The binder, a nanobody, covered a largely helical surface and an adjoining strand near the N-terminus of its target, a type II toxin-antitoxin system RelE/ParE family toxin from Gammaproteobacteria. All structures and effects described here came from computational prediction, and none was confirmed by experiment.

Target sequence: MYKIELSTAAAKIYLRLPFSVRSQMDSRLQLLAQDPYARNNNIKLLTGEKGCYRLRVGDWRIIYEIVNDSLTIYVIKIGQRKEVYIHEDAPTDYLKK

Starting nanobody sequence: QVQLQESGGGLVQAGGSLRLSCAASGSTFYNLGMGWYRQAPGKQREFVAISIRKDTDYAGSVKGRFTISRDNAKNTVYLQMNSLEPEDTAVYYCNVFPPVIQYWGQGTQVTVSA

Predicted complex (target, then binder):
């Protein structure tokens, strides 16, 4: 069973989510942790970002990578559809703090 | 398994203060953060404050009045609540954040009388 870890930016978004959205997202992340390679129509491998995947949960997108050496699913970004464009720079706010 | 125990709630008059504590015990699976949420009667659970690594964040309605702090040696998070108002009345829950996202405590009741 894989562990789930989130970047600081993803965790800030996740922890502020409305409870209904957070609950749905938790269910999908738990299934992902049990078998990250199971067929899932909500998962796409991202072009241009080798090793990165996108999980769709309603209007929300979760960008993650699978780190097999540590059996870890590392969540890089969480955002609504237009907020998770990969070609934009990752948020740098945690560098200020 | 992680177990969470909130404490420090009670009845207080408006303008008063309370300090909540939440101790985490059990599994050594590490969390990125600890936080406080609250649920008033007839409302959904809402965010209050989080402590993530070196960072903190607050809901706008409590900013300047509430202060979150952590004691990592004790796996404990605190919420200092000053200048309490009747609208702060709720059950307060702590939550630890990952690797298992669904860990919640049983909550502690805070009641602020006018």

Residues were numbered sequentially along each chain, not by an antibody scheme. In the starting model, target L15 was surrounded by binder Y37, I50, I52 and F97. Binder D57 formed a salt bridge with target R16, and binder Y37 and N95 hydrogen-bonded to target R22. Each candidate added substitutions to the parent sequence, meaning the best design up to that point, and was compared with it.

Candidate 1, P98I+Q102F in CDR3, scored level with the parent sequence. Binder F102 left target D26 to lie against Y14, L15 and R22, while I98 made no consistent contact. The hydrogen bond from binder N95 to target R22 disappeared, which may have offset the added packing. Neither substitution was kept.

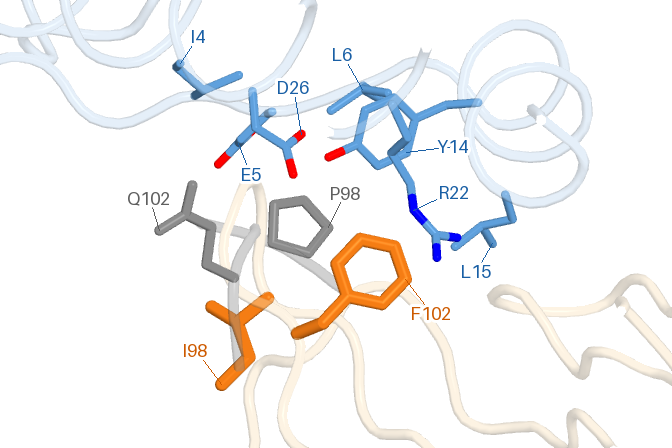
P98I+Q102F near target I4, L6, Y14, L15, R22 and D26, with old side chains gray, new ones orange and target residues blue, as in all close-ups. The close-ups each come from a single predicted structure, whose polar contacts are dashed; only those that persist from model to model count as bonds in the text.

With L32D+Y58F, the modelled interface was essentially unchanged, and the parent sequence stayed. In CDR1, D32 replaced a leucine that grazed target L6 and brought a negative charge near target E5. In CDR2, F58 hydrogen-bonded to target R16 through its backbone, which requires no tyrosine hydroxyl. These effects may have been small or may have cancelled.

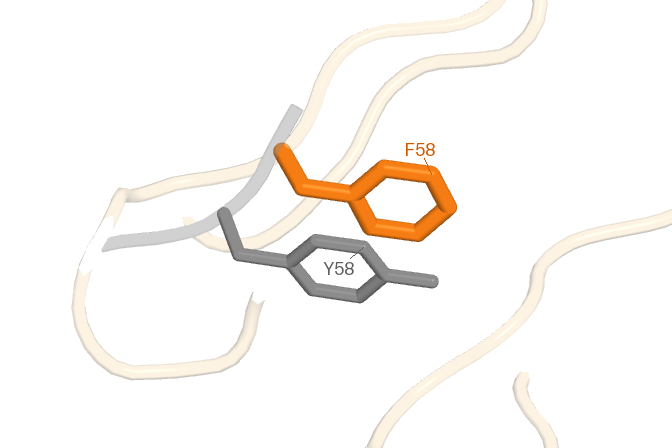
Y58F, with no target residue near enough to be drawn.

Candidate 3 carried L32S+A59S+F97Y and was predicted to leave binding much as it was. Binder Y97 packed against target L6, A11, Y14 and L15, just as phenylalanine had, suggesting that the shared ring mattered most here. Binder S32 had no stable contact, and S59 remained marginal to target R16. The set was not adopted.

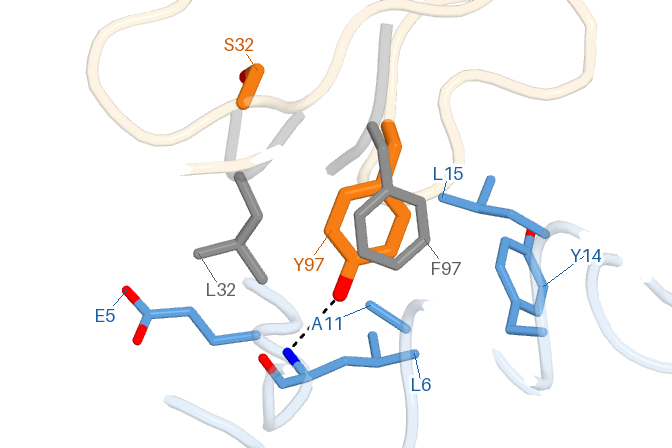
F97Y+L32S with target E5, L6, A11, Y14 and L15.

The modelled interface deteriorated with Y58I+N95R+F97L, which was discarded. No reliable pose emerged, so new contacts could not be assigned. Binder position 97 lost its aromatic ring, and position 95 exchanged a hydrogen-bond partner of target R22 for a like charge. Either could have been costly, as could the change at binder 58 beside target R16.

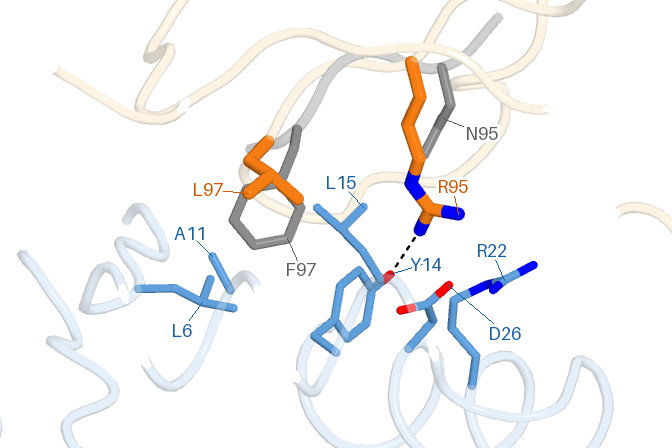
F97L+N95R with target L6, A11, Y14, L15, R22 and D26.

I52F+D55F, both in CDR2, made no appreciable difference to the modelled interaction. Binder F52 held on to target A11 but lost L15, while F55 packed on target T8 where aspartate had only brushed K12. The larger rings seemed to redistribute contact without a net benefit, and the parent sequence was retained.

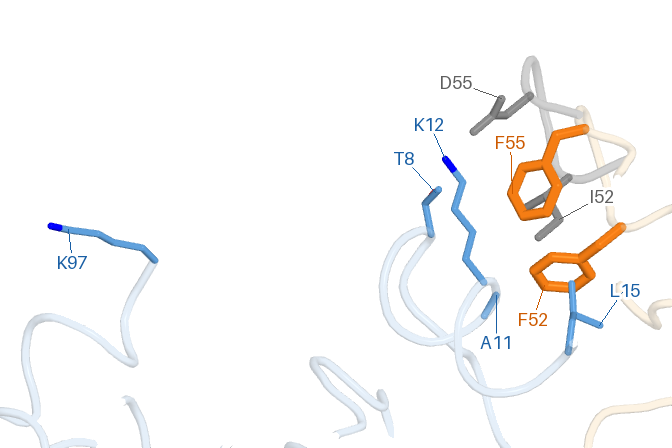
I52F+D55F with target T8, A11, K12, L15 and K97.

Candidate 6, D57N+F97P, scored below the parent sequence and was dropped. The complex could not be modelled with confidence. Asparagine removed the charge that binder D57 had paired with target R16, and proline removed the ring that had covered target L6, A11, Y14 and L15. Both losses were plausible causes.

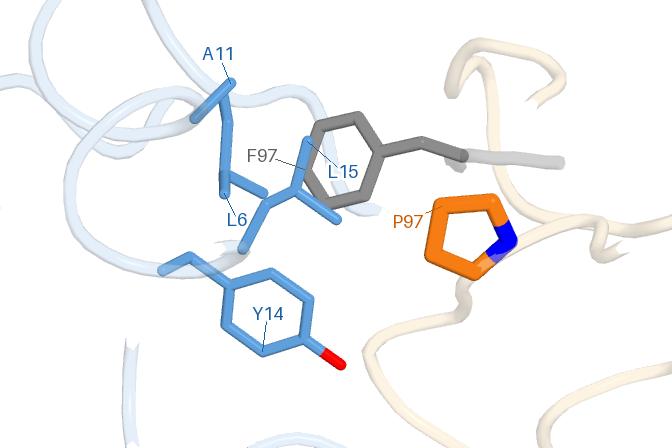
F97P with target L6, A11, Y14 and L15.

L32Y+V100L+Q102D was predicted to strengthen binding and became the parent sequence. Binder V100 in CDR3 had made no lasting contact, whereas the longer leucine reached target I4, D26, L29 and Q30, between strand and helix. Burying nonpolar surface there was the likeliest source of the gain, although it was not tested alone. Binder Y32 and D102 had no consistent partners in this model. Binder R53 gained a hydrogen bond to the backbone of target L6, but that had also appeared in candidates 1 to 3 without net benefit.

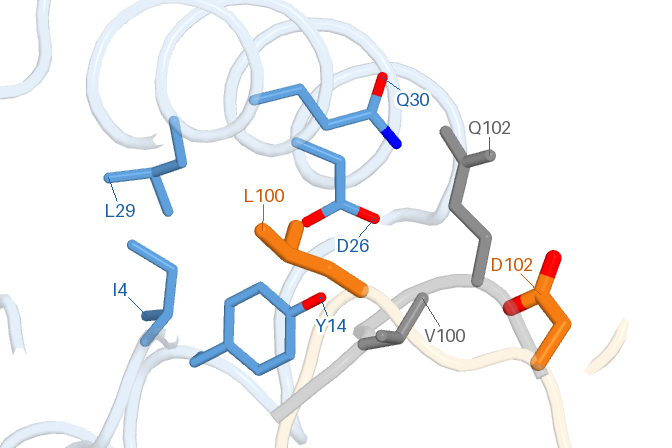
V100L+Q102D with target I4, Y14, D26, L29 and Q30.

The modelled interaction became weaker with I50T+F97Y+P99S, and the set was rejected. No dependable pose was obtained. In the parent sequence, binder I50 had rested on target L15, F97 on Y14 and L15, and P99 on L6. All three positions became more polar. Since F97Y had been tolerated in candidate 3, suspicion fell more on positions 50 and 99, though the background differed.

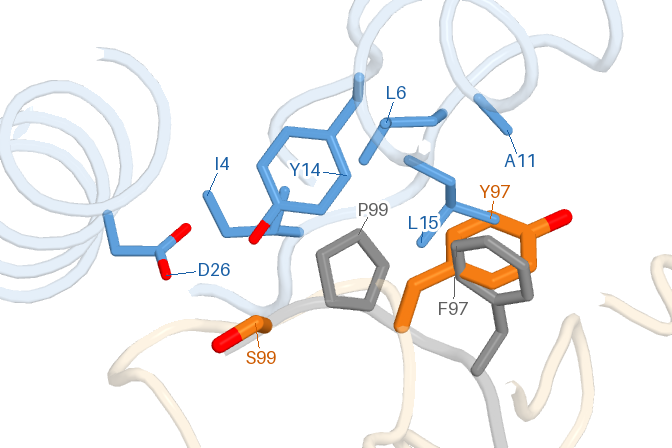
F97Y+P99S with target I4, L6, A11, Y14, L15 and D26.

Candidate 9, Y58Q+N95S+L100M, scored on a par with the parent sequence and did not replace it. Binder M100 kept target D26, L29 and Q30 while losing I4, so another long nonpolar side chain appeared adequate. Binder Q58 preserved the backbone hydrogen bond to target R16, and S95 gave up only faint contacts with target L15 and R22.

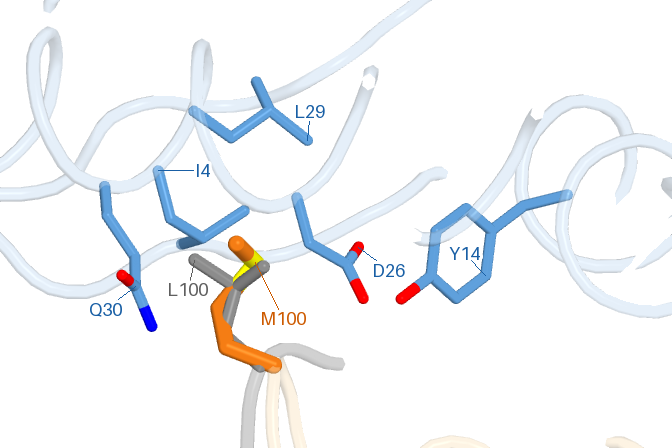
L100M with target I4, Y14, D26, L29 and Q30.

With G33A+P98V, the modelled interface improved greatly, and both substitutions were carried forward. The new methyl group of A33, in CDR1, lightly touched target L15, while binder V98, like the proline before it, had no steady partner. Binder L100 gained target Y14 and lost Q30, and binder I52 lost target A11. These modest shifts did not explain so large a gain. Replacing a flexible glycine and a constrained proline may have favored a better loop conformation.

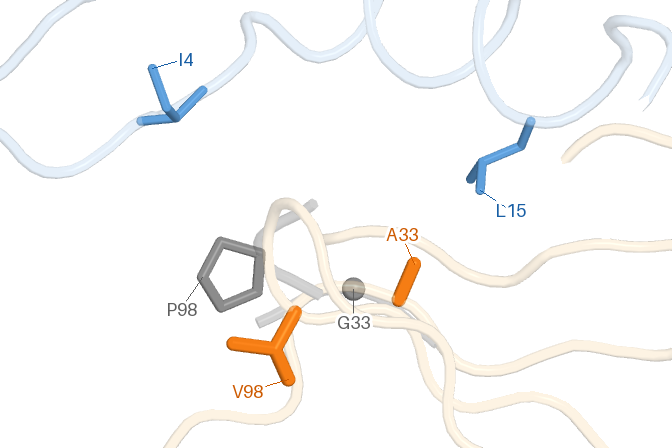
G33A+P98V with target I4 and L15.

Y32N+F97Y was predicted to weaken binding and was set aside. Binder Y97 still packed on target Y14 and L15, and neither residue at binder 32 engaged the target consistently. Binder L100 moved from target Y14 back to Q30, hinting at a slight displacement of CDR3, but the contacts gave no clear cause.

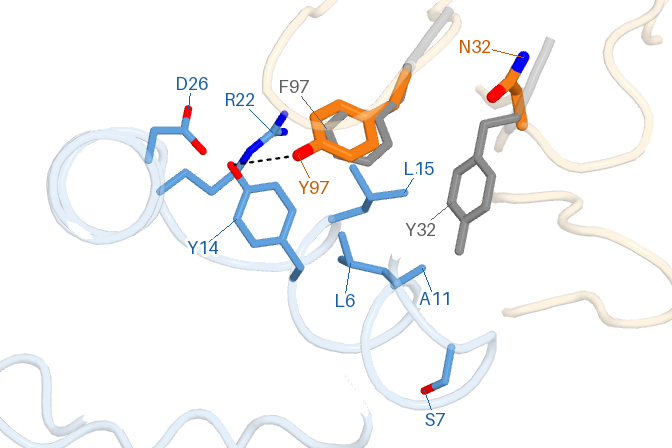
F97Y+Y32N with target L6, S7, A11, Y14, L15, R22 and D26.

Candidate 12, Y30S+K54G, scored above the parent sequence and took its place. Neither position, in CDR1 and CDR2 respectively, made a stable target contact before or after, so the contacts did not account for the gain. An indirect effect on loop shape was possible.

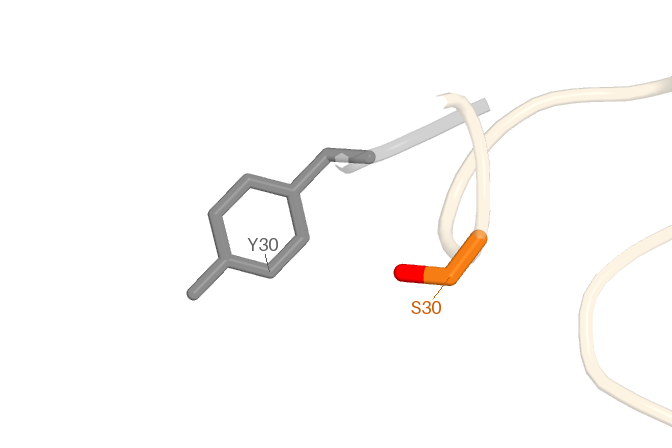
Y30S, with the old binder superposed on the new pose and no target residue within drawing range.

The modelled interaction weakened with Y58W+D102N, which was not retained. By this stage, binder D102 formed a salt bridge with target R22 in the parent sequence, and asparagine reduced this to a neutral hydrogen bond. Binder W58 kept the backbone bond to target R16. The lost charge pair was therefore the more apparent explanation, although a cost from the bulky tryptophan was not excluded.

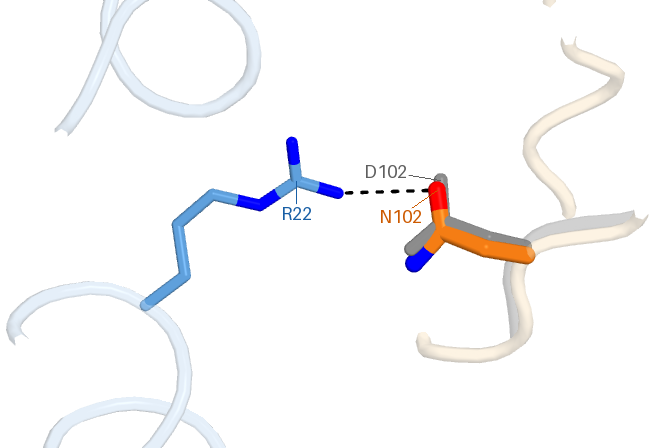
D102N with target R22.

I50D+L100G scored far below the parent sequence and was discarded. The prediction settled on no credible pose. Aspartate put a charge where binder I50 had packed on target K12 and L15, and glycine deleted the side chain that had reached target I4, D26 and L29. Two separate packing sites were probably compromised at once.

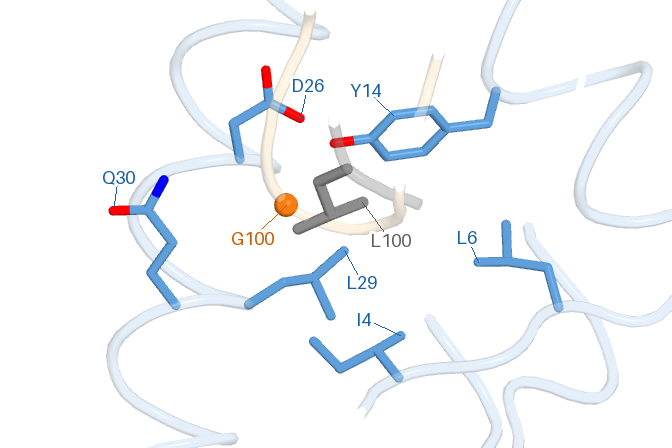
L100G with target I4, L6, Y14, D26, L29 and Q30.

With Y32M+L100D, the modelled interface deteriorated sharply, leaving the parent sequence in place. Binder D100 retained only target I4, losing D26 and L29, and binder D102 now lay close to the like charge of target D26. Packing by binder I50, I52 and P99 also diminished, while M32 lost only a glancing contact with target E5. A carboxylate was probably ill suited to a site both nonpolar and bordered by an acidic residue.

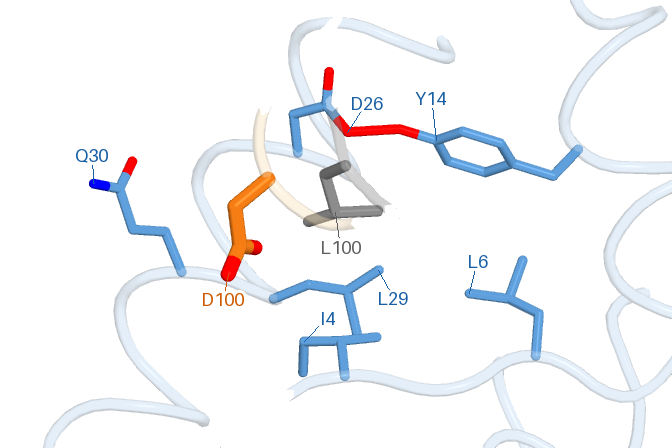
L100D with target I4, L6, Y14, D26, L29 and Q30.

Candidate 16, R53F+P99F, was predicted to weaken binding substantially and was rejected. Binder R53 in CDR2 had hydrogen-bonded to target T8 and the L6 backbone, whereas phenylalanine could only pack on T8. Binder P99 had fitted against target I4, E5 and L6, but F99 merely skimmed the first two. Both changes likely loosened the hold on the target strand.

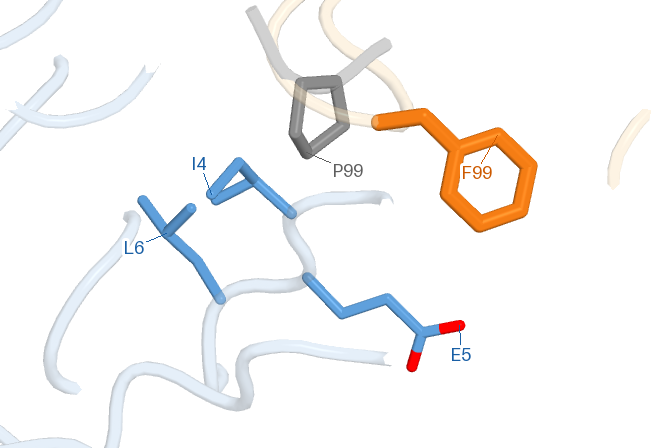
P99F with target I4, E5 and L6.

The modelled interaction became much weaker with T56V+D57V+P99R, and none of the three was kept. Binder R99 formed a salt bridge with target E5 but gave up I4 and L6. Binder V57 packed on target K12 and R16 without the former salt bridge to R16, and V56 lost a slight contact with K12. The new charge pair evidently did not make up for the combined losses.

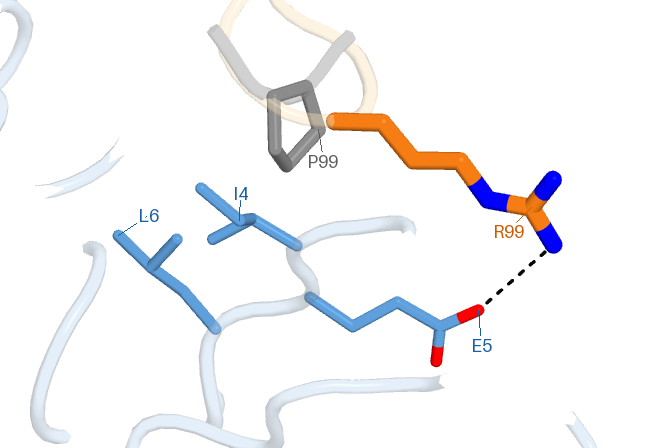
P99R with target I4, E5 and L6.

A59S+P99Y scored below the parent sequence and was not adopted. Binder Y99 packed only on target E5, losing I4 and L6, and binder I50 lost target K12. Binder S59 stayed marginal to target R16 and had been tolerated in candidate 3. Position 99 was thus the likelier cause, consistent with compact proline fitting the strand better than any replacement tried.

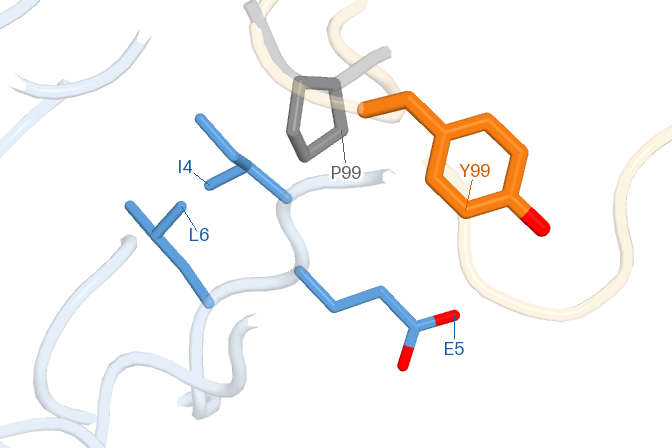
P99Y with target I4, E5 and L6.

The best design overall was candidate 12, which carried Y30S+L32Y+G33A+K54G+P98V+V100L+Q102D. It scored far above the starting nanobody, and its predicted interface was of moderate confidence.

Final nanobody sequence: QVQLQESGGGLVQAGGSLRLSCAASGSTFSNYAMGWYRQAPGKQREFVAISIRGDTDYAGSVKGRFTISRDNAKNTVYLQMNSLEPEDTAVYYCNVFVPLIDYWGQGTQVTVSA

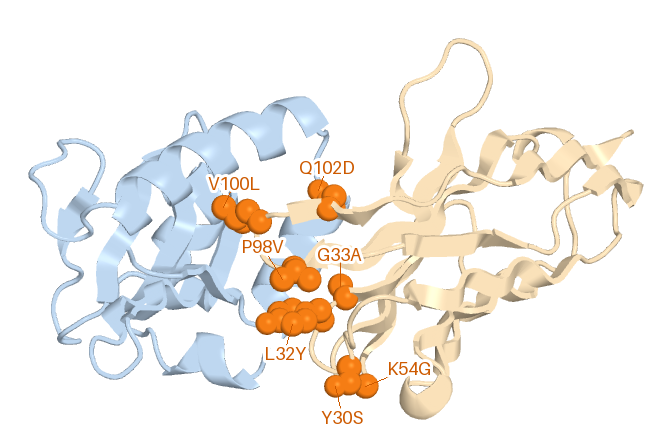
The final complex, with the target pale blue, the binder pale orange and side chains differing from the start as orange spheres.

Taken together, the predictions favored a nonpolar center with matched polar contacts around it, although substitutions were always tested in combination. Target Y14 and L15 were best served by an aromatic ring at binder 97, preferably phenylalanine, with isoleucine at 50 alongside L15. Target I4, D26 and L29 suited leucine at binder 100, with methionine a tolerated alternative, and the strand from I4 to L6 suited proline at 99. Around these, the models favored aspartates at binder 57 and 102 opposite target R16 and R22, and arginine at 53 for target T8 and the L6 backbone. Framework Y37, F47 and W104, never varied, covered target L15, R16, F19 and R22. The pairs A33 with V98 and S30 with G54 helped despite little direct contact. The predictions disfavored candidates with polar residues at binder 50, glycine or aspartate at 100, a replacement for P99, a nonaromatic residue at 97, or, once formed, a broken salt bridge to either target arginine.